The target is a DUF6673 family protein from Clostridium botulinum, possibly a single domain of it: MLINNVEIEDLDLLDADVAERYQGALEKMEKAEKIETTNLSEIIRHECGKVFDFLNEVFGEGTDKKIFGNKTNYGECENAFKQLIDYANKEVKNITKKFK

The starting binder is a nanobody, numbered sequentially along its chain: EVQLVESGGGLVQPGGSLRLSCAASGFTISNYRMAWFRQAPGKEREFVAESFLFGSILYGASVVGRFTMSRDDSKNTVYLQMNSLRAEDTAVYYCAAKKRGNITGPFDYWGQGTLVTVSS

Computed backbone of the complex, before any changes:
């Protein structure tokens, strides 16, 4: 699949281990600390860090570096997460259609 | 039609509290980056607060510790709880929305604003 024009392994939600890692990573992200600050750099690092951790848990260590390099850019992180969630939602719809 | 409608403004004494609401219609706020701005008479529009991807909030230095932004995606509404109000908080307060994934340029939608007056 393409995330920010970088090819990564497809998310196979029919694989139980993959589905478990994906759901577990989502739960960790929902439970993660939310910060309140006046410091934009702190917000960017905090929010992007959640995307990095999510990608590395689901696809393996180093996935964040593969997609983003050494940059911590909020827009790139927000776009990457949206693309992944859209892909996952489409995959769930395809699975549902297949079993009807 | 897309609309943002602020409410909850009014006259309050210094040290008092108000809660502003911003109800969105024509779009789902879960797909948008939501923010509060304010504009006092004769001044430029000032950033107040913005919610980010996973719920962290950036505050303006003049309001941090006194104002709390929250959102309720099920009601398609964002809130601004304003405590320990001061005369310098007197302004028209605006809600704004910017589509997620679009990180450059101005906010896409703005409300008409709600007036907050802090006076003895």
């Amino acid at each position: 699949m393409l995330i920010n024009n970088v090819e990564i392994e497809d998310l196979d939600l029919l694989d139980a281990d993959v589905a478990e890692r994906y759901q577990g990573a989502l739960e960790k992200m929902e439970k993660a600390e939310k910060i309140e600050t006046t410091n934009l750099s702190e917000i960017i690092r905090h929010e992007c860090g959640k995307v990095f951790d999510f990608l590395n848990e689901v696809f393996g260590e180093g996935t964040d570096k593969k997609i983003f390099g050494n940059k911590t850019n909020y827009g790139e992180c927000e776009n990457a997460f949206k693309q992944l969630i859209d892909y996952a939602n489409k995959e769930v719809k395809n699975i549902t259609k297949k079993f009807k | 039609e897309v609309q943002l409608v602020e409410s909850g403004g009014g006259l309050v004494q210094p040290g008092g509290s108000l809660r502003l609401s911003c109800a969105a219609s024509g779009f789902t706020i879960s797909n948008y980056r939501m923010a509060w701005f304010r504009q006092a008479p004769g001044k430029e529009r000032e950033f107040v607060a913005e919610s980010f991807l996973f719920g962290s909030i950036l505050y303006g230095a003049s309001v941090v510790g006194r104002f709390t932004m929250s959102r309720d995606d099920s009601k398609n509404t964002v809130y601004l709880q304003m405590n320990s109000l001061r005369a310098e908080d007197t302004a028209v307060y605006y809600c704004a929305a910017k589509k997620r994934g679009n990180i450059t340029g101005p906010f896409d939608y703005w409300g008409q604003g709600t007036l907050v007056t802090v006076s003895s």

The site includes a helical face of the target, with Met29, Leu40, Ile43, Glu47, Tyr74, Glu78 and Phe81, and an adjoining strand from Ile35 to Thr37. The binder meets it through CDR2, CDR3, Arg33 of CDR1 and framework Val64. All structures and effects here are computed by a predictive model, and none is measured. Each variant is made from, and compared with, the reference, meaning the best design so far.

The first variant has threonine in place of Ile103, a CDR3 residue resting against target Gly75. Honestly, the prediction looks like an improvement. Thr103 makes no lasting target contact, while binder Asn102 now touches target Asn79. A smaller, polar side chain may suit this lightly engaged spot. The variant becomes the reference.

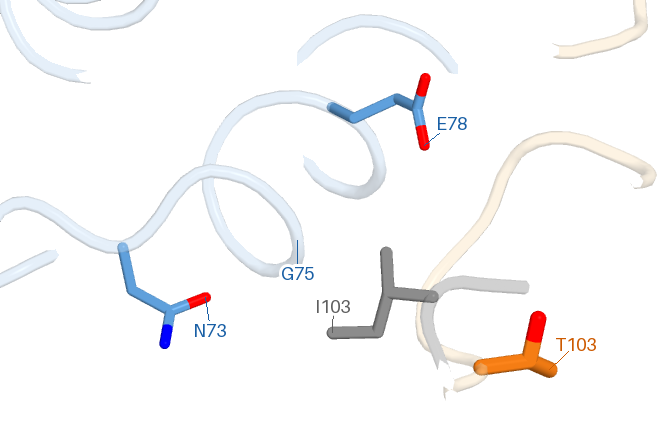
Threonine in place of Ile103 near target Asn73, Gly75 and Glu78, with the old side chain gray, the new one orange and the target blue. Here and below, any dashes link polar atoms that lie close in one sampled model; the discussion ignores those that don't recur across predictions.

Next comes lysine in place of Phe52, a CDR2 ring lying against target Leu40, Ile43, Glu47 and Tyr74. It seems to bind far less strongly than the reference in the model, which cannot place it reliably. Despite the nearby glutamate, a charge probably sits poorly in this largely nonpolar patch.

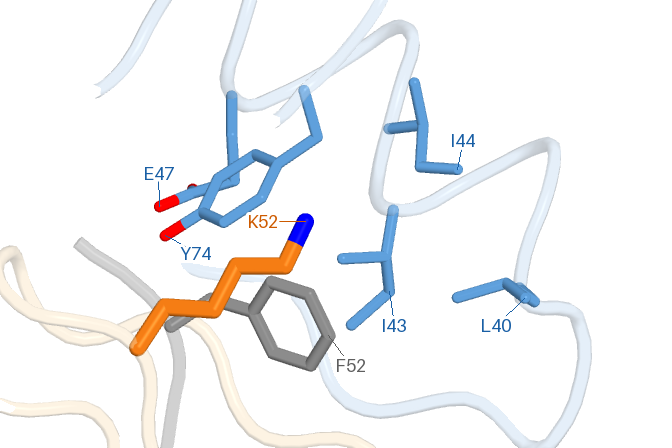
Lysine in place of Phe52, laid onto the reference pose, with target Leu40, Ile43, Glu47 and Tyr74.

Glutamine goes in place of Leu58, the CDR2 residue covering target Thr38, Asn39, Leu40 and Ile43. Think of this as a predicted downgrade to binding. Gln58 hydrogen-bonds to the Thr38 backbone but leaves Asn39, and binder Arg33 and Asn102 lose packing on target Glu78 and Asn79. The new bond apparently cannot replace leucine's nonpolar fit.

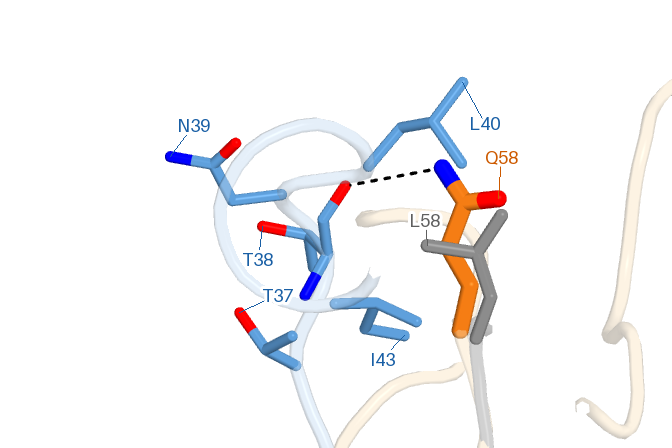
Glutamine in place of Leu58, with target Thr38, Asn39, Leu40 and Ile43.

Isoleucine is tried in place of Tyr59, which leans on target Glu36 and pairs its backbone with Thr37. Honestly, the computed result is a wash. Ile59 keeps both interactions and adds packing on target Thr37 and Thr38, and binder Thr68 hydrogen-bonds to Glu36. The backbone pairing probably matters more than the ring. Tyrosine stays.

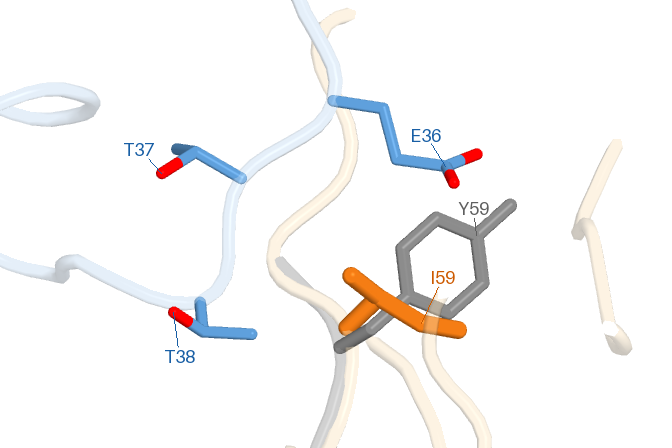
Isoleucine in place of Tyr59, with target Glu36, Thr37 and Thr38.

Phenylalanine goes in place of Leu53, a CDR2 residue nestled against target Tyr74, Glu78 and Phe81, with backbone hydrogen bonds to Glu47 and Tyr74. This variant seems, by prediction, to bind less strongly than the reference. Phe53 loses the Glu47 bond and the packing on Tyr74, and binder Arg33 loses its packing on Glu78. The rigid ring may fit this space less well.

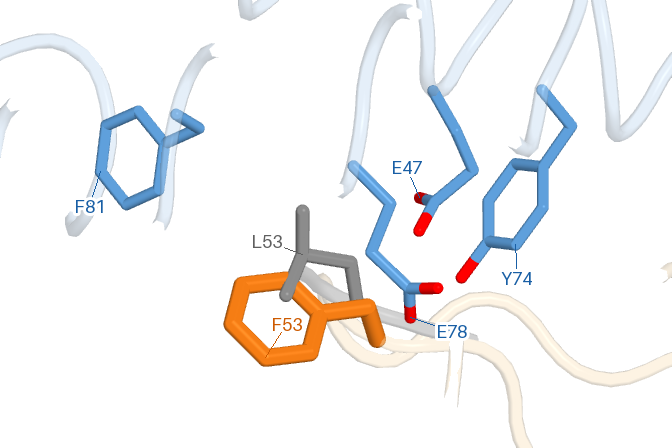
Phenylalanine in place of Leu53, with target Glu47, Tyr74, Glu78 and Phe81.

Valine in place of Leu58 shortens the side chain that spans target Thr38 to Leu40 and Ile43. Think of it as a large downgrade to modelled binding. Val58 only grazes the patch, and binder Leu53 comes away from target Phe81. Nonpolar character without reach appears insufficient.

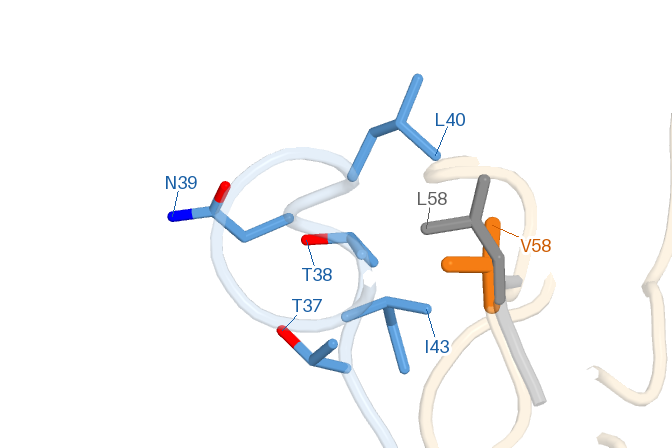
Valine in place of Leu58, with target Thr37, Asn39, Leu40 and Ile43.

The next change is leucine in place of Ile57, whose backbone pairs with target Ile35 and Thr37 while its side chain touches Glu36. The prediction looks like a wash. Leu57 keeps all these contacts, as fits a position working mainly through its backbone. The binder's Asn102 contact with target Asn79 disappears at no evident cost. The reference stands.

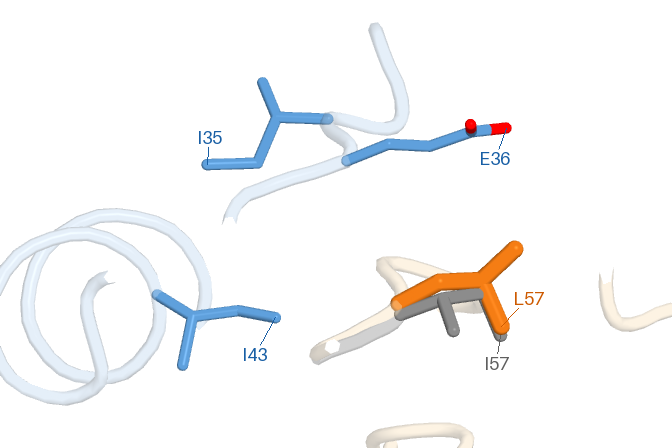
Leucine in place of Ile57, with target Ile35, Glu36 and Ile43.

Isoleucine goes in place of Ser56, a CDR2 residue tucked against target Ile35 and Glu47 and hydrogen-bonded to the backbone of the former and to the latter. It seems that predicted binding is far weaker than the reference's. No dependable arrangement of the complex emerges. Isoleucine removes the hydroxyl and adds bulk, and either could be responsible.

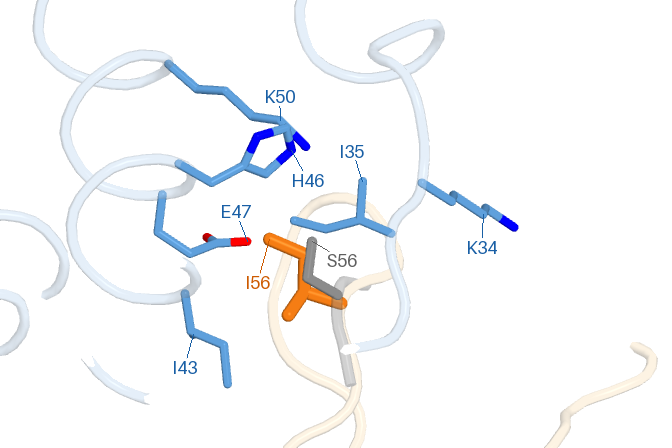
Isoleucine in place of Ser56, with target Ile35, Ile43, His46 and Glu47.

Phenylalanine in place of Ser56 brings a ring to the same spot between target Ile35 and Glu47. Think of it as a severe predicted downgrade. The model finds no convincing way to dock it, plausibly because the ring needs too much room and cannot make serine's hydrogen bonds.

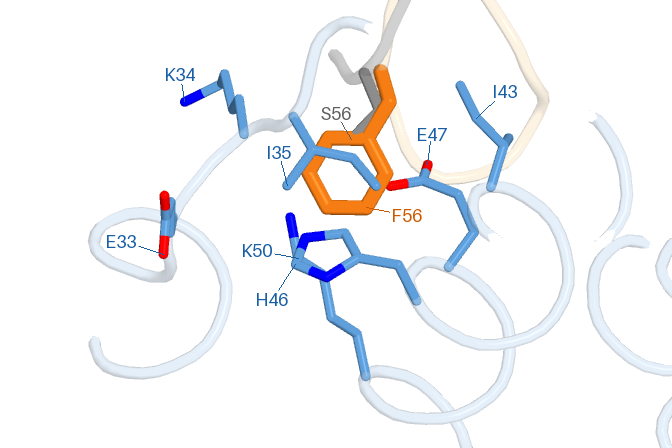
Phenylalanine in place of Ser56, laid onto the reference pose, with target Ile35, His46 and Glu47.

Glutamate in place of Ser56 puts an acid where the hydroxyl meets target Ile35 and Glu47. Honestly, the computed result is a long step backward. Glu56 keeps the Ile35 hydrogen bond, adds one to target His46 and forms a salt bridge with Lys50. However, it sits near the like charge of Glu47, and binder Leu53 loses its packing on target Tyr74 and Phe81. Repulsion and extra length probably outweigh the gains.

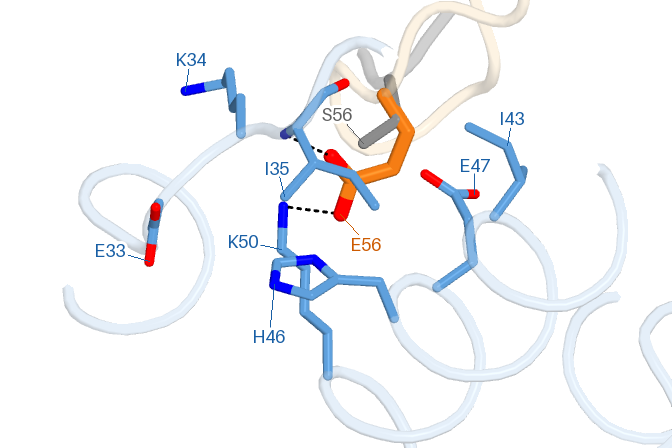
Glutamate in place of Ser56, with target Ile35, His46, Glu47 and Lys50.

Leucine is tried in place of Ser56, again beside target Ile35 and Glu47. The variant is predicted to bind far less strongly than the reference, and its placement is uncertain. Leucine branches farther from the backbone than isoleucine, so early branching alone seems not to explain the trouble here.

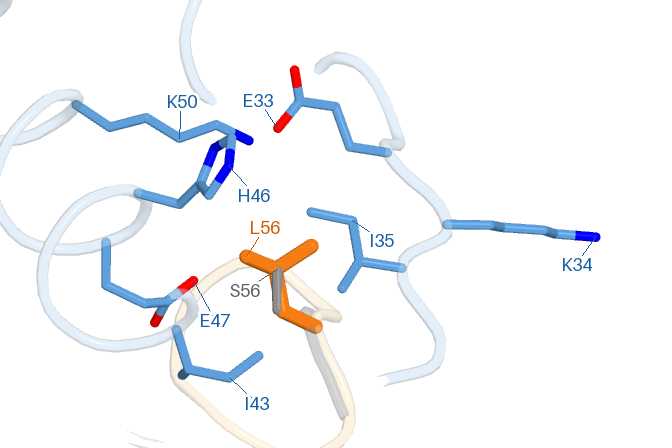
Leucine in place of Ser56, with target Ile35, Ile43 and Glu47.

Arginine in place of Ser56 sets a positive charge where serine bonds to target Ile35 and Glu47. Think of it as a major downgrade to expected binding. The model settles on no trustworthy complex. With larger nonpolar, acidic and basic residues all faring badly, limited space is the simplest inference.

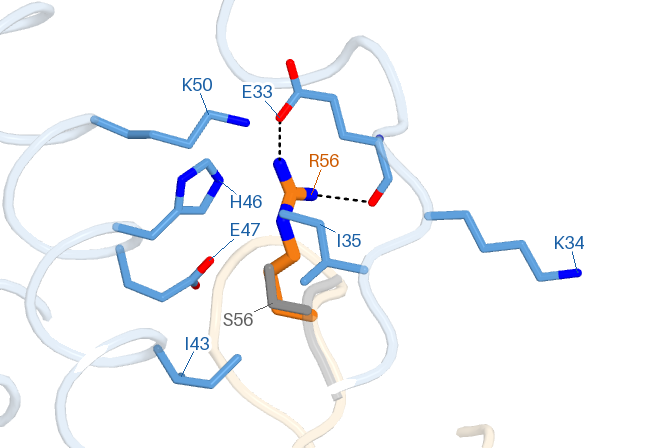
Arginine in place of Ser56, with target Ile35, Glu47 and Lys50.

Valine goes in place of Ile57, which touches target Glu36 and pairs with the Ile35 and Thr37 backbone. Honestly, this looks like an improvement in the model. Val57 keeps the pairing and lets go of Glu36. Binder Ser56 now reaches target Ile43, binder Leu58 reaches target Thr37, and binder Arg100 hydrogen-bonds to target Tyr74. A compact, strand-favoring residue may let its neighbors settle closer. This becomes the reference, carrying Thr103 and Val57.

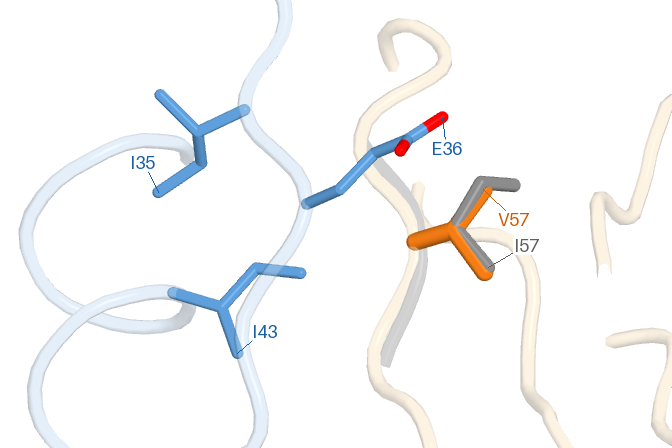
Valine in place of Ile57, with target Ile35, Glu36 and Ile43.

Next is leucine in place of Phe52, whose ring in this reference meets target Ile43, Glu47 and Tyr74. Predicted binding seems far weaker. Leu52 touches the same residues, so its own contacts do not explain the drop. Binder Leu53 loses its bond to Glu47, and binder Leu58 leaves target Thr37 and Asn39, suggesting that the ring braces its neighbors.

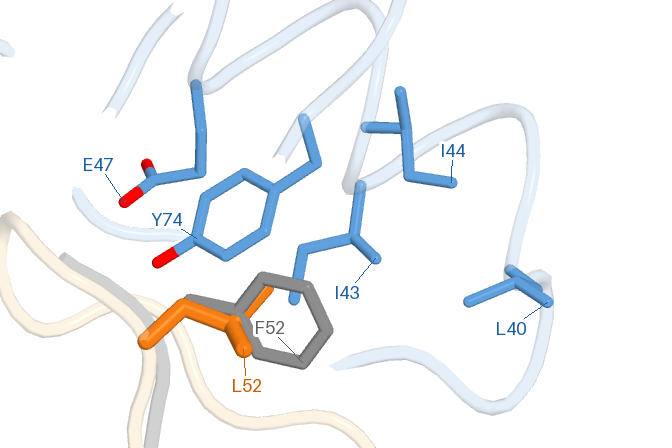
Leucine in place of Phe52, with target Ile43, Glu47 and Tyr74.

Tryptophan goes in place of Leu53, against target Tyr74, Glu78 and Phe81. Think of it as a predicted downgrade. Trp53 keeps both backbone hydrogen bonds and reaches target Lys82, but stops packing on Tyr74, and the salt bridge from binder Arg33 to Glu78 breaks. As with phenylalanine, a ring seems to disturb the surrounding fit.

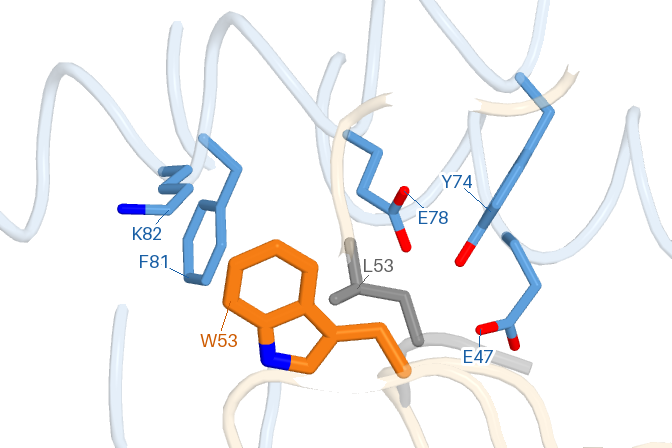
Tryptophan in place of Leu53, with target Tyr74, Glu78, Phe81 and Lys82.

Isoleucine in place of Leu58 reshapes the side chain now covering target Thr37 to Leu40 and Ile43. The computed result looks like a step backward. Ile58 holds Thr38, Leu40 and Ile43 but misses Thr37 and Asn39. Since the two residues are isomers, shape probably accounts for the difference.

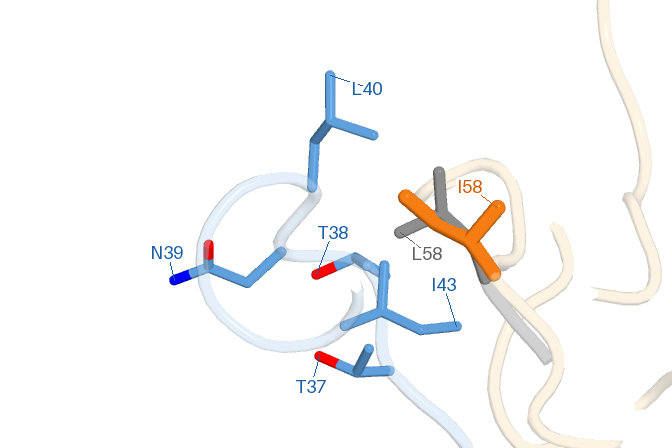
Isoleucine in place of Leu58, with target Thr37, Thr38, Asn39, Leu40 and Ile43.

Asparagine goes in place of Phe54, a CDR2 residue set among target Met29, Glu47, Lys50, Val51 and Phe81, with its backbone bonded to Glu47. It seems to bind far less strongly in the model, which yields no reliable pose. A small amide likely leaves this mostly hydrophobic pocket unfilled.

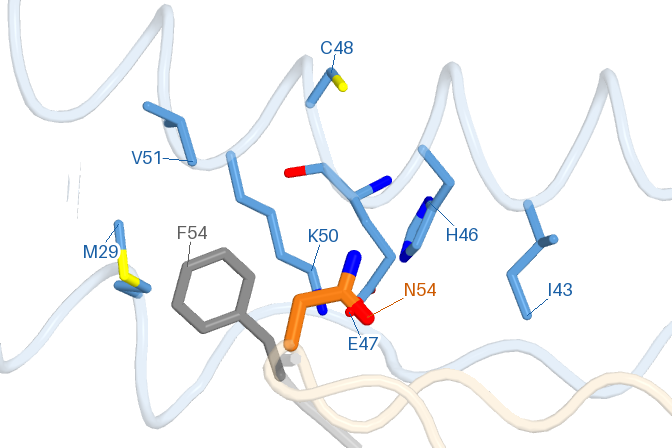
Asparagine in place of Phe54, laid onto the reference pose, with target Met29, Glu47, Lys50 and Val51.

Threonine in place of Leu53 brings a hydroxyl to leucine's seat against target Tyr74, Glu78 and Phe81. Think of it as a large predicted downgrade. Thr53 hydrogen-bonds to Tyr74 and Glu78, but leucine's packing and its backbone bond to target Glu47 are gone, as is binder Arg33's salt bridge. Polar bonds appear a poor exchange for filling this space.

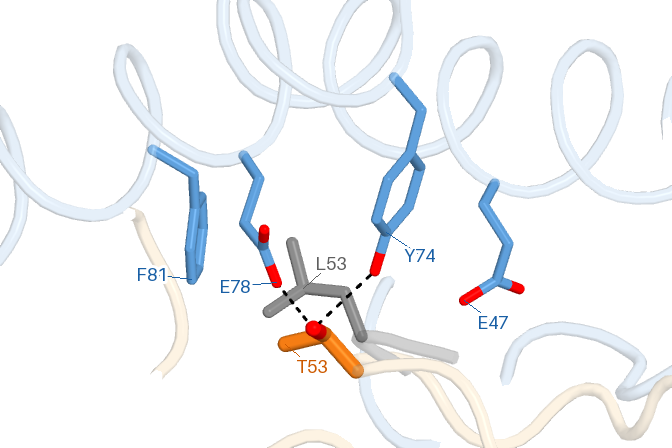
Threonine in place of Leu53, with target Glu47, Tyr74, Glu78 and Phe81.

Glutamine goes in place of Asn102, a CDR3 residue with no persistent target contact in this reference. Honestly, the prediction is a wash. Gln102 merely brushes target Gly75, so the extra length probably finds little to hold. Asparagine stays.

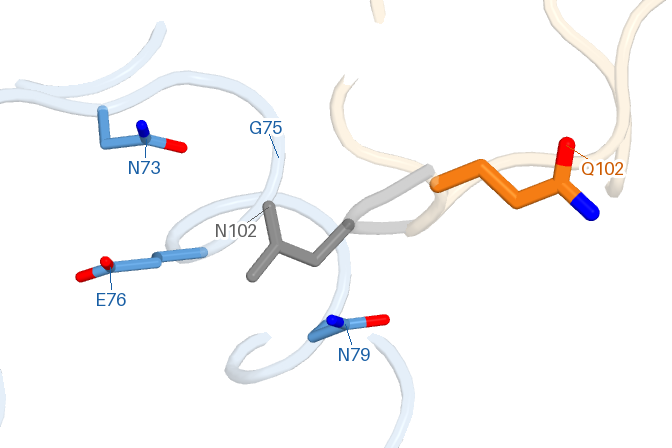
Glutamine in place of Asn102, with target Asn73, Gly75, Glu76 and Asn79.

The best design overall has threonine in place of Ile103 and valine in place of Ile57. Its interface is confidently modelled, and it is predicted to bind far better than the start: EVQLVESGGGLVQPGGSLRLSCAASGFTISNYRMAWFRQAPGKEREFVAESFLFGSVLYGASVVGRFTMSRDDSKNTVYLQMNSLRAEDTAVYYCAAKKRGNTTGPFDYWGQGTLVTVSS

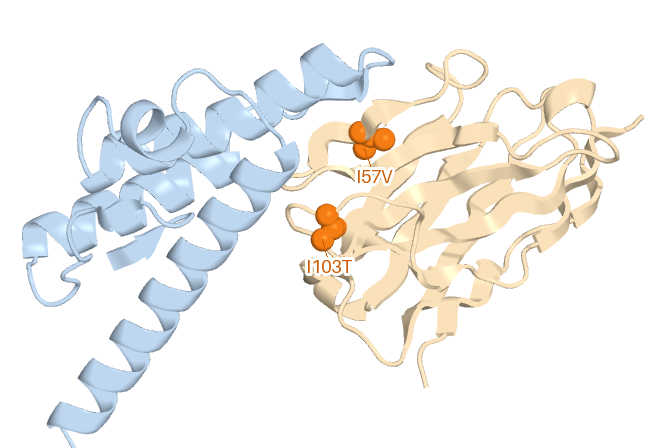
The final complex, with the target pale blue, the binder pale orange and the side chains that differ from the start as orange spheres.

The predictions favor a binder whose CDR2 closely matches this target's shape. They favor phenylalanine at 52, against target Ile43 and Tyr74, and at 54, in the pocket by target Met29, Val51 and Phe81. Leucine is preferred at 53, against target Tyr74 and Phe81, and at 58, over target Leu40 and Ile43. Position 56 calls for a small hydrogen-bonding residue, serine, between target Ile35 and Glu47. Positions 57 and 59 pair with the target strand through their backbones and accept some variation, with valine best among those tried at 57. At the edge, threonine is favored over isoleucine at 103, and either amide serves at 102. Binder Arg33 and Arg100 form salt bridges with target Glu78, though neither is tested directly.

The changes the predictions disfavor are larger residues at 56, loss of the rings at 52 and 54, rings at 53, and side chains that branch next to the backbone at 53 or 58. They also disfavor giving up nonpolar packing at 53 or 58 for a new hydrogen bond.